A helical minibinder against a DUF4142 domain

The starting design is a 73-residue minibinder that lays two helices, joined by an acidic loop, against a largely helical target, a DUF4142 domain-containing protein from a Bryobacterales bacterium.

Target sequence: MRSLWKLAPAMLCAAALLAADTDSQASLKDMAQKLITESRATREMAMQIAEQLRKSADTAAVRDQIPVLEQHAASIRQLINELESKGTTLTSRQRQQLETARKVAEILNVFIETKKQMLASVTSPRERDTVRYQAIGVAQRAEIIEKTISKLGL

Starting design: MSKKKKLKRFLMKLLQELDRGVYALFMAIFDRLDDDDDDDDENEKIQEVLDIIIKIYKKSSKAIMKMLKKLSK

In silico complex, binder last:
Amino acid sequence: MRSLWKLAPAMLCAAALLAADTDSQASLKDMAQKLITESRATREMAMQIAEQLRKSADTAAVRDQIPVLEQHAASIRQLINELESKGTTLTSRQRQQLETARKVAEILNVFIETKKQMLASVTSPRERDTVRYQAIGVAQRAEIIEKTISKLGL
Amino acid sequence: MSKKKKLKRFLMKLLQELDRGVYALFMAIFDRLDDDDDDDDENEKIQEVLDIIIKIYKKSSKAIMKMLKKLSK
């Protein structure tokens, strides 16, 4: 009985550590899925903007969508920060992949800002076509983030 | 046919080509970050290259946008 009492605290600590590790992994998986969903939504919205610019000279409707696109980009940054902060169990490889996603997200923000400024100055079909290709660039960066997070294996 | 309008058009095109080049570089580097048996030293070098690419892109796009902003006044 006395030797069993010495083992019981160690078994309880092991069970608590396993339960905490399992909950942490489930939380990381949920955050990664949200990040994939946000990145996919960003790509889809950017492609919708590009299609609107192809079909119509009306840049006001597109300009009104930029704040929503900025909100998606902010959510991506927030989710990456949360994964990095709570990802104490991430491997070195997974941390490097997440760092790649953070760097692409920094570029994504620059792309959105430049498209916003270019839309304010568009006066010709050729300039509109240039902004259209820039919107495709936003979609491409969002796709890279989605693929990178998918490869984390969470 | 003003010089100002030609310069604005050139800078918008330059920004487009910069964006396309950065995307191509990221895709090439992303293939190197594959799940294969890459060592930590190679992955660290890849991160350094990405830092350089991001730094160049941020500085170049900022300079181009500053010039476009001046041309729009």

Residues numbered up to 73 belong to the binder, and all higher numbers to the target. The binder's first helix sets M12, L15, Y23, F26 and M27 against a mostly nonpolar strip that includes target V104, I107, T114, M118 and I144. On the second helix, I54, Y57 and M65 add packing, Q47 hydrogen bonds to target Q96, T100 and K103, and D51 and K58 form salt bridges with K103 and E106 respectively.

All structures and binding effects described here are computed, not measured. Each trial makes one or more replacements in the template, the best design up to that point, and is compared with it.

Trial 1. From what the model says, R9W+D19H likely has no effect on binding. Tryptophan keeps the packing against target R126 while removing a positive charge beside it. Histidine still rests on F111 but lacks the hydrogen bonds that D19 makes to Q134 and R141. A gain and a loss may cancel, or neither may matter much. The starting design remains the template.

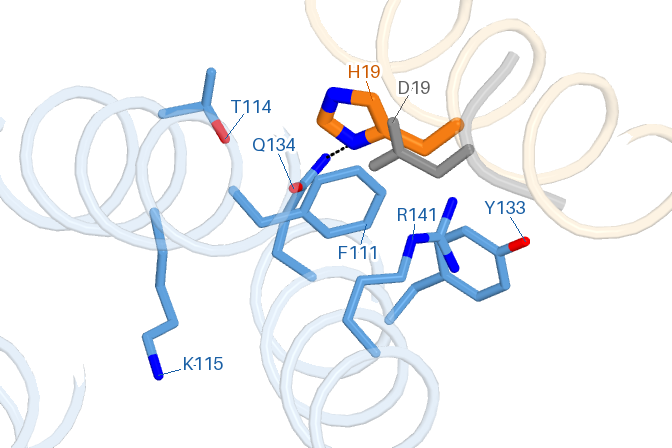
D19H near target F111, Q134 and R141, with the old side chain gray, the new one orange and target residues blue. Only one of the repeated predictions is pictured each time, with dashes for its possible hydrogen bonds; the discussion ignores those that don't recur across predictions.

Trial 2. Scoring D38E+K58A suggests unchanged binding. Loop position 38 has little contact with the target as either acid. Alanine at 58 gives up the salt bridge to target E106 and packs against I107. The binder also shifts, losing the salt bridge from K8 to E127 and gaining one from D19 to R141, which may mask the cost of removing the lysine. Neither replacement is kept.

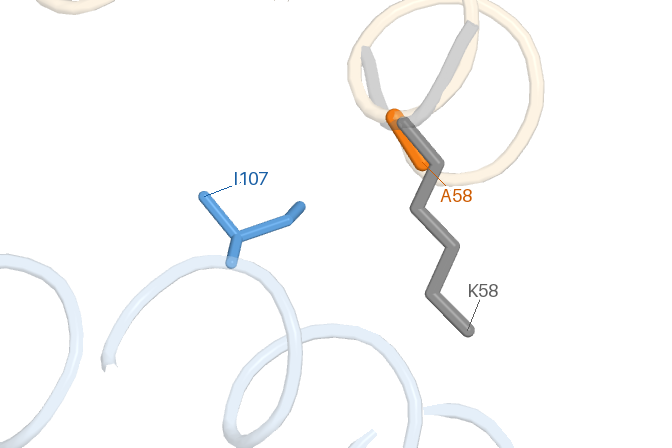
K58A and target I107, with the old binder laid onto the new pose.

Trial 3. With N43A, predicted binding comes out about equal to the template's. The asparagine only grazes target Q96, and the alanine packs against the same residue. This position at the edge of the interface seems to contribute little either way, and N43 stays.

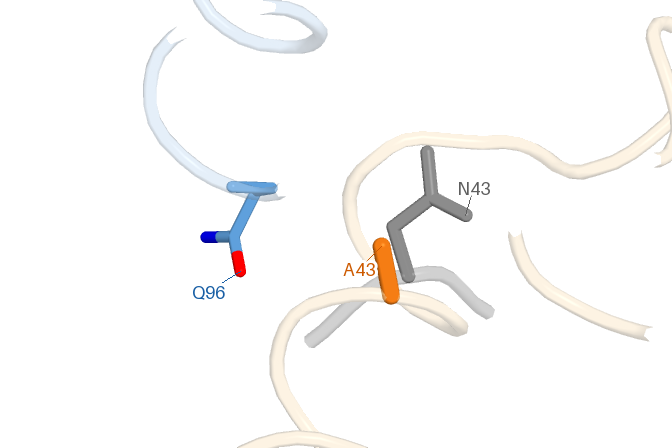
N43A beside target Q96.

Trial 4. When it comes to F30K+D51W, predicted binding gets much better. F30 lies against target K147, T148 and K151, whereas the lysine lies against T100. At 51, the salt bridge to K103 gives way to a broad indole ring packed against R102, K103 and E106, long side chains whose carbon stems can support a ring. Binder F26 also gains contact with K103, and L33 with Q96. The credit cannot be assigned to either replacement, and both enter the template.

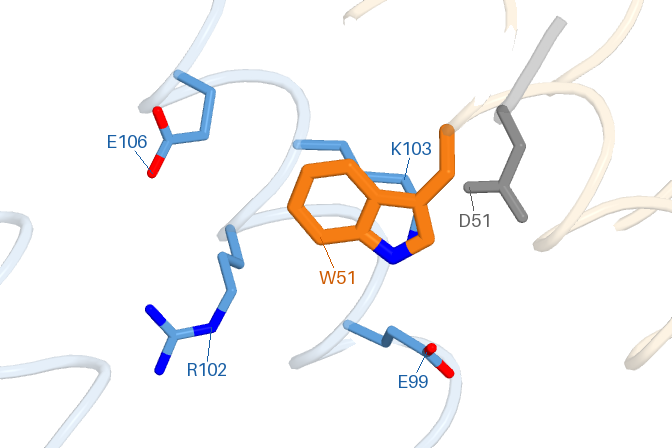
D51W among target E99, R102, K103 and E106.

Trial 5. According to the model, S61F likely diminishes binding severely, and no reliable complex is obtained. The serine sits just within reach of target V110 and T114. Its light contact might look like room to fill, but the gap is probably too narrow for a phenyl ring. The template keeps S61.

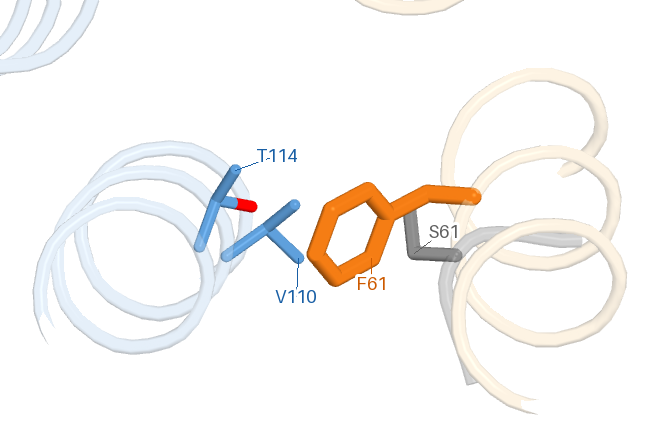
S61F next to target V110 and T114.

Trial 6. Scoring D19V+Q47S suggests far poorer binding, with no dependable placement of the binder. In the template, D19 forms a salt bridge with target K115 and a hydrogen bond with Q134, while Q47 hydrogen bonds to T100 and K103. Valine has no polar group, and serine is probably too short to stand in for glutamine. Either loss could be responsible, and the pair is discarded.

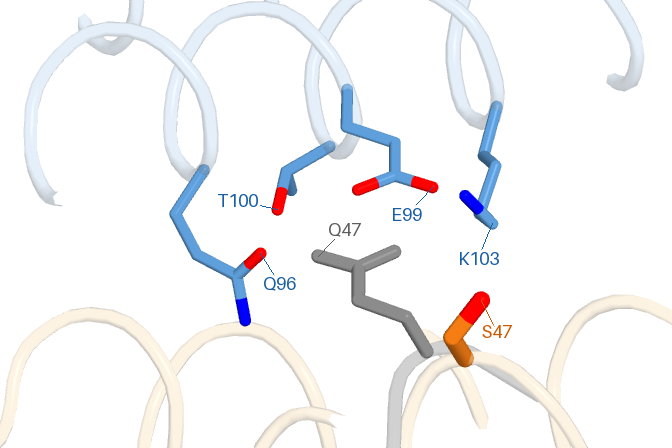
Q47S laid onto the template's pose, with target Q96, E99, T100 and K103.

Trial 7. With L15Q, predicted binding comes out stronger than for the template. Glutamine packs against target T114 and M118 just as leucine does, and binder M65 gains contact with M118. An unbranched side chain with a polar tip may fit better beside the threonine, but no new hydrogen bond appears and the contacts do not settle the cause. Q15 is carried forward.

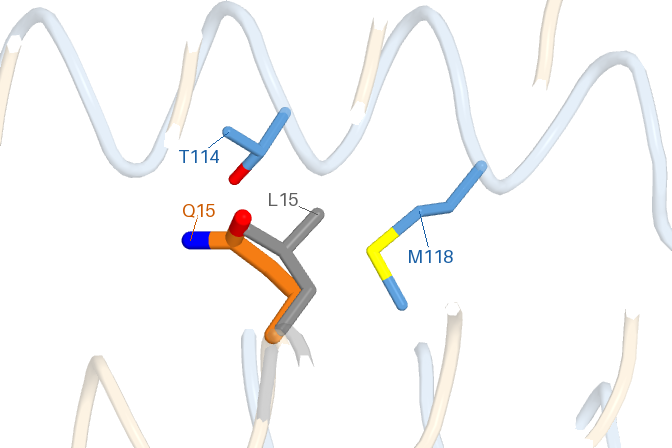
L15Q against target T114 and M118.

Trial 8. For Q15M+F26Y, the modelled binding gets much worse, and the binder cannot be placed with confidence. Methionine removes the amide beside target T114 and M118. Tyrosine adds a hydroxyl to a ring that in the template packs against K103, V104 and I107, where a polar group may be buried without a partner. The two effects are not separated, and both replacements are dropped.

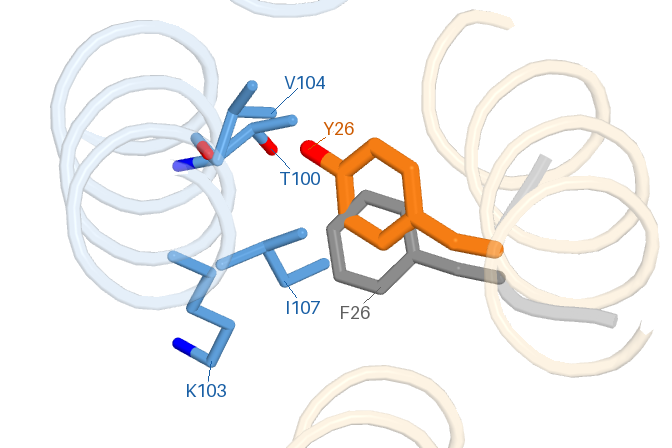
F26Y laid onto the template's pose, with target T100, K103, V104 and I107.

Trial 9. The model indicates that F26H likely diminishes binding sharply, again leaving no credible complex. Histidine keeps a flat ring but brings polar nitrogens to the hydrocarbon surface of target V104 and I107. Since this replacement stands alone, it suggests that position 26 needs to be nonpolar, a reading that also fits the tyrosine variant. F26 stays.

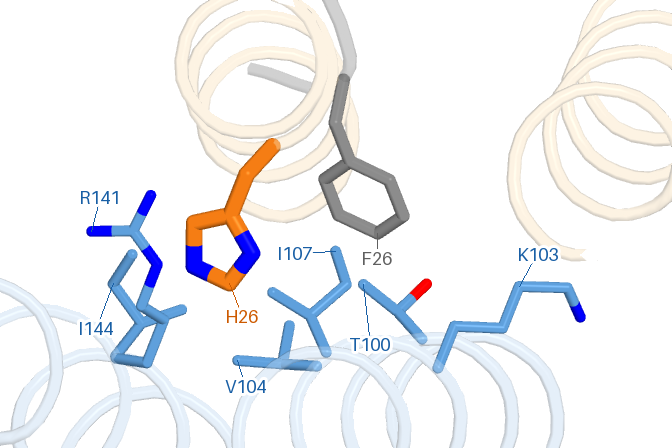
F26H laid onto the template's pose, near target K103, V104, I107 and I144.

Trial 10. Scoring Q47I+M65F suggests much poorer binding, and the position of the binder becomes uncertain. The isoleucine side chain cannot make the hydrogen bonds that Q47 forms with target Q96, T100 and K103. Phenylalanine puts a rigid ring where the flexible M65 fits against T114, Q117 and M118. Either change could disturb the second helix, and neither is adopted.

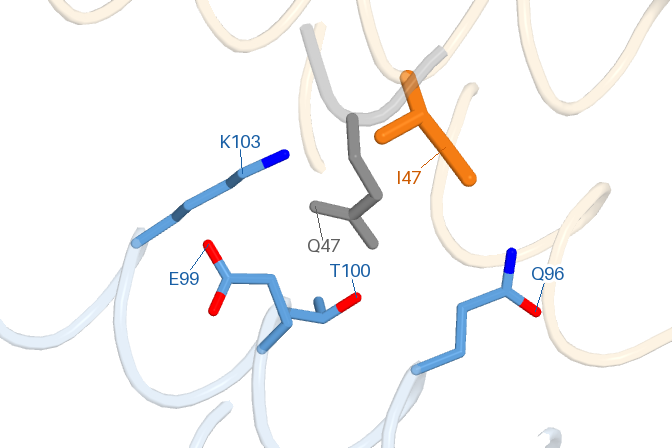
Q47I with target Q96, E99, T100 and K103.

Trial 11. With N43D+I54E, predicted binding comes out far weaker, with no well-defined complex. N43 merely packs against target Q96, whereas I54 sits against K103, E106 and I107. A carboxylate between nonpolar I107 and acidic E106 is the more plausible culprit, despite the nearby lysine, although it is not tested alone. The template is unchanged.

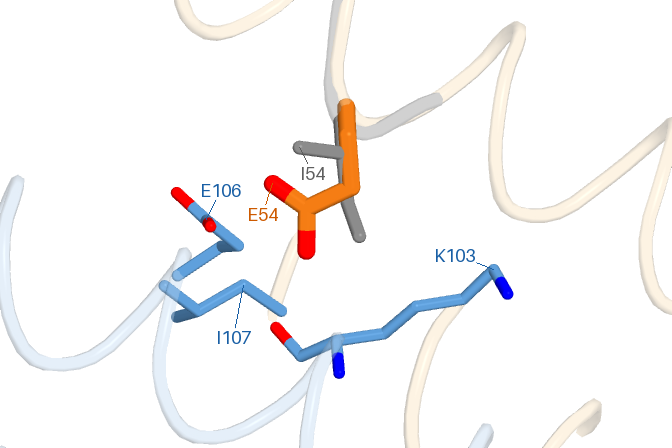
I54E laid onto the template's pose, with target K103, E106 and I107.

Trial 12. As for K58Q, binding is predicted to get much worse. Glutamine still packs against target V110, but offers E106 a neutral hydrogen bond in place of a salt bridge. Farther away, the hydrogen bonds from binder D40 to S92 and Q47 to Q96 disappear. The charge seems to matter in this template, even though alanine is tolerated in the shifted starting design of trial 2. K58 is retained.

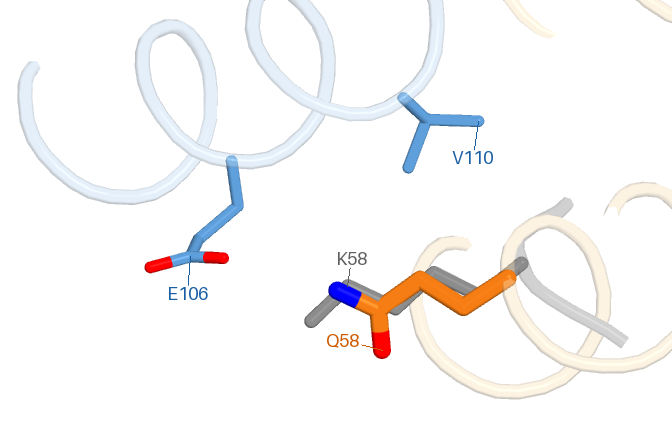
K58Q beside target E106 and V110.

Trial 13. From what the model says, R20Y+Y23Q likely diminishes binding greatly. R20 has no lasting contact, while Y20 packs against target Y133. Position 23 trades ring packing on R141 for a hydrogen bond to the Y133 backbone and contact with G137. The binder shifts, Q15 leaves T114, and K30 comes close to the like charge of K147. The new contacts apparently fail to make up for this displacement, and the pair is set aside.

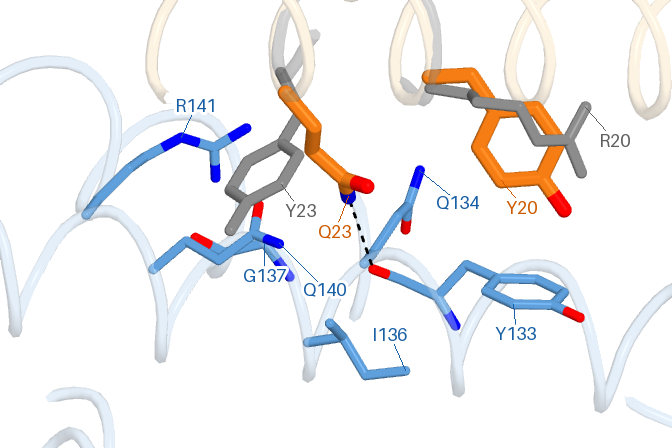
Y23Q and R20Y near target Y133, G137 and R141, with the old binder laid onto the new pose.

Trial 14. Scoring W51S suggests better binding. By this stage the tryptophan packs only against target K103, which the serine just brushes, and a salt bridge appears between binder D36 and target R93. Removing bulk may let the helix and loop settle more favorably. The large ring is evidently not needed to sustain the gain from trial 4, and S51 joins the template.

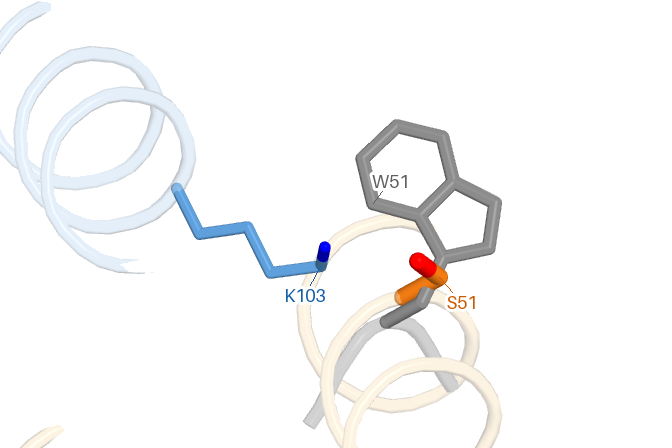
W51S beside target K103.

Trial 15. With Q47R, computed binding comes out far weaker than for the template. Arginine hydrogen bonds to target Q96 but loses the bonds to T100 and K103, and binder I54 and K58 no longer pack against E106. It is longer than glutamine, carries the same charge as K103, and cannot accept a hydrogen bond through its side chain. This single replacement points to a specific role for the amide of Q47, which stays.

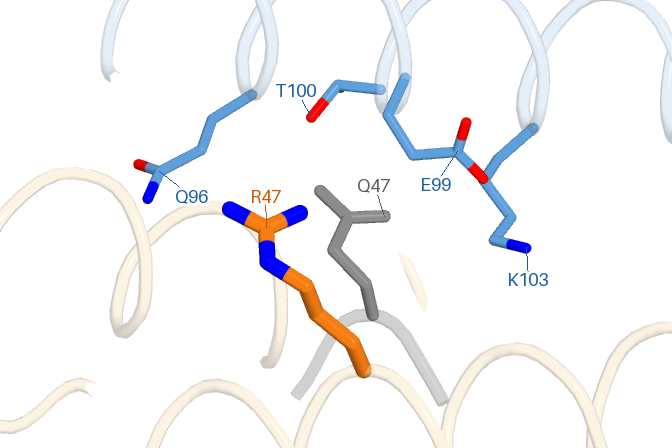
Q47R among target Q96, E99, T100 and K103.

Trial 16. In the case of K58M, predicted binding gets much worse. Methionine resembles the stem of lysine and preserves the packing against target V110, but contact with E106 is lost. With glutamine also faring badly, neither a hydrogen bond nor nonpolar bulk appears to substitute for the positive charge. The template keeps its lysine.

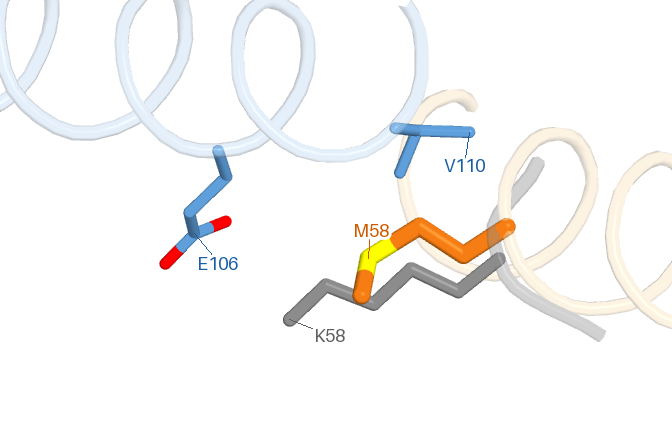
K58M near target E106 and V110.

Trial 17. By the model's account, M12I+Q47L likely diminishes binding. Isoleucine keeps contact with target M118 and adds V122. Leucine packs against Q96 and E99 but makes none of the glutamine's hydrogen bonds, and the salt bridge from K58 to E106 also goes. New packing and a hydrogen bond from S51 to K103 may explain why the loss is milder than in the other trials that replace Q47. Neither replacement is kept.

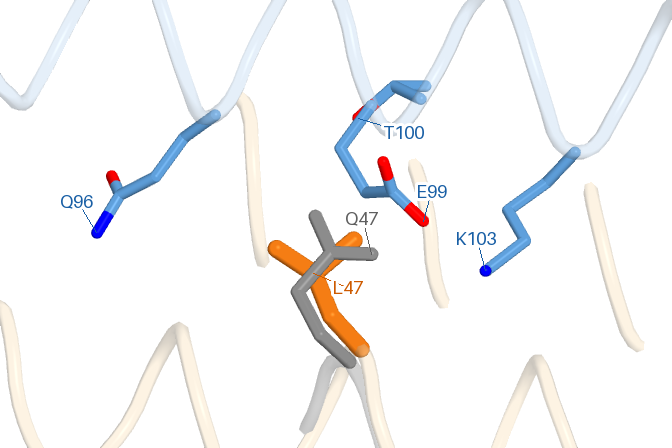
Q47L with target Q96, E99, T100 and K103.

Trial 18. Scoring R9Y+Y23W suggests better binding. R9 has no consistent partner in the template, whereas tyrosine packs against target R126 without charge repulsion. Y23 rests on R141 alone, but the larger tryptophan also reaches V104, I107 and I144, bridging the nonpolar surface between target helices. That burial is an attractive explanation, although the replacements are not tested separately. Both are carried forward.

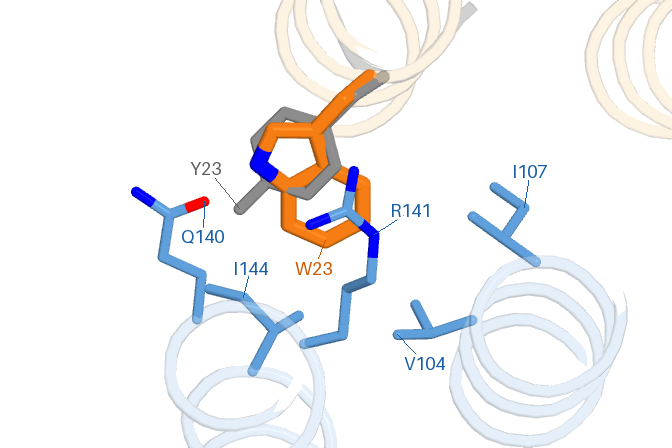
Y23W among target V104, I107, R141 and I144.

Trial 19. With F26V, predicted binding comes out about equal to the template's. Valine keeps contact with target I107 but no longer reaches K103 or V104. Its tolerance, in contrast to histidine, suggests that nonpolar character matters more here than a ring, though W23 now covers part of the same surface and may cushion the change. F26 remains.

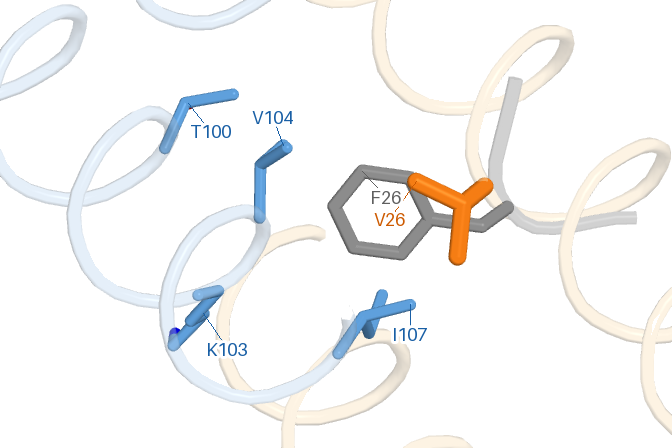
F26V near target T100, K103, V104 and I107.

The best design overall is the one from trial 18. It differs from the start by R9Y+L15Q+Y23W+F30K+D51S, has a confidently modelled interface, and is predicted to bind far better.

Final design: MSKKKKLKYFLMKLQQELDRGVWALFMAIKDRLDDDDDDDDENEKIQEVLSIIIKIYKKSSKAIMKMLKKLSK

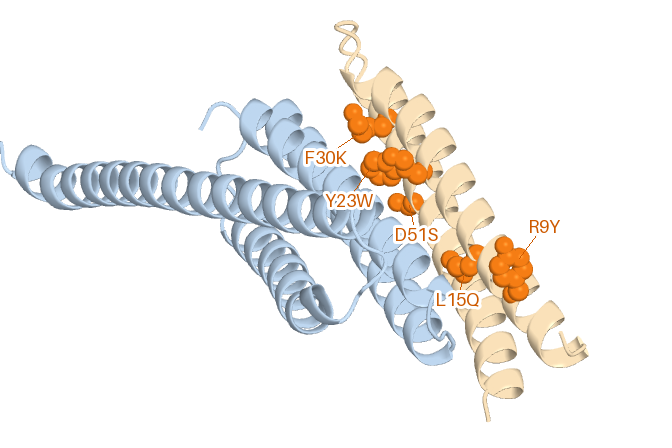
The final complex, with the target pale blue, the binder pale orange and side chains that differ from the start as orange spheres.

The predictions favor a binder that covers the target's nonpolar patch around V104, I107 and I144. A large aromatic at 23, a nonpolar side chain at 26 and isoleucine at 54 serve this purpose, with M27 and Y57 alongside. Near target T114 and M118, the favored design has M12, M65 and a glutamine at 15, while D19 pairs with K115. Y9 and K30 also belong to improved designs, though each arrives with another replacement.

Beside the patch, the predictions favor specific polar partners: glutamine at 47 for target Q96, T100 and K103, and lysine at 58 for E106. Small side chains suit 51 and 61, and serine at 51 hydrogen bonds to K103 in the final model. The changes to avoid are a polar ring at 26, a bulky ring at 61, loss of the amide at 47 or the charge at 58 and, less certainly, an acid at 54.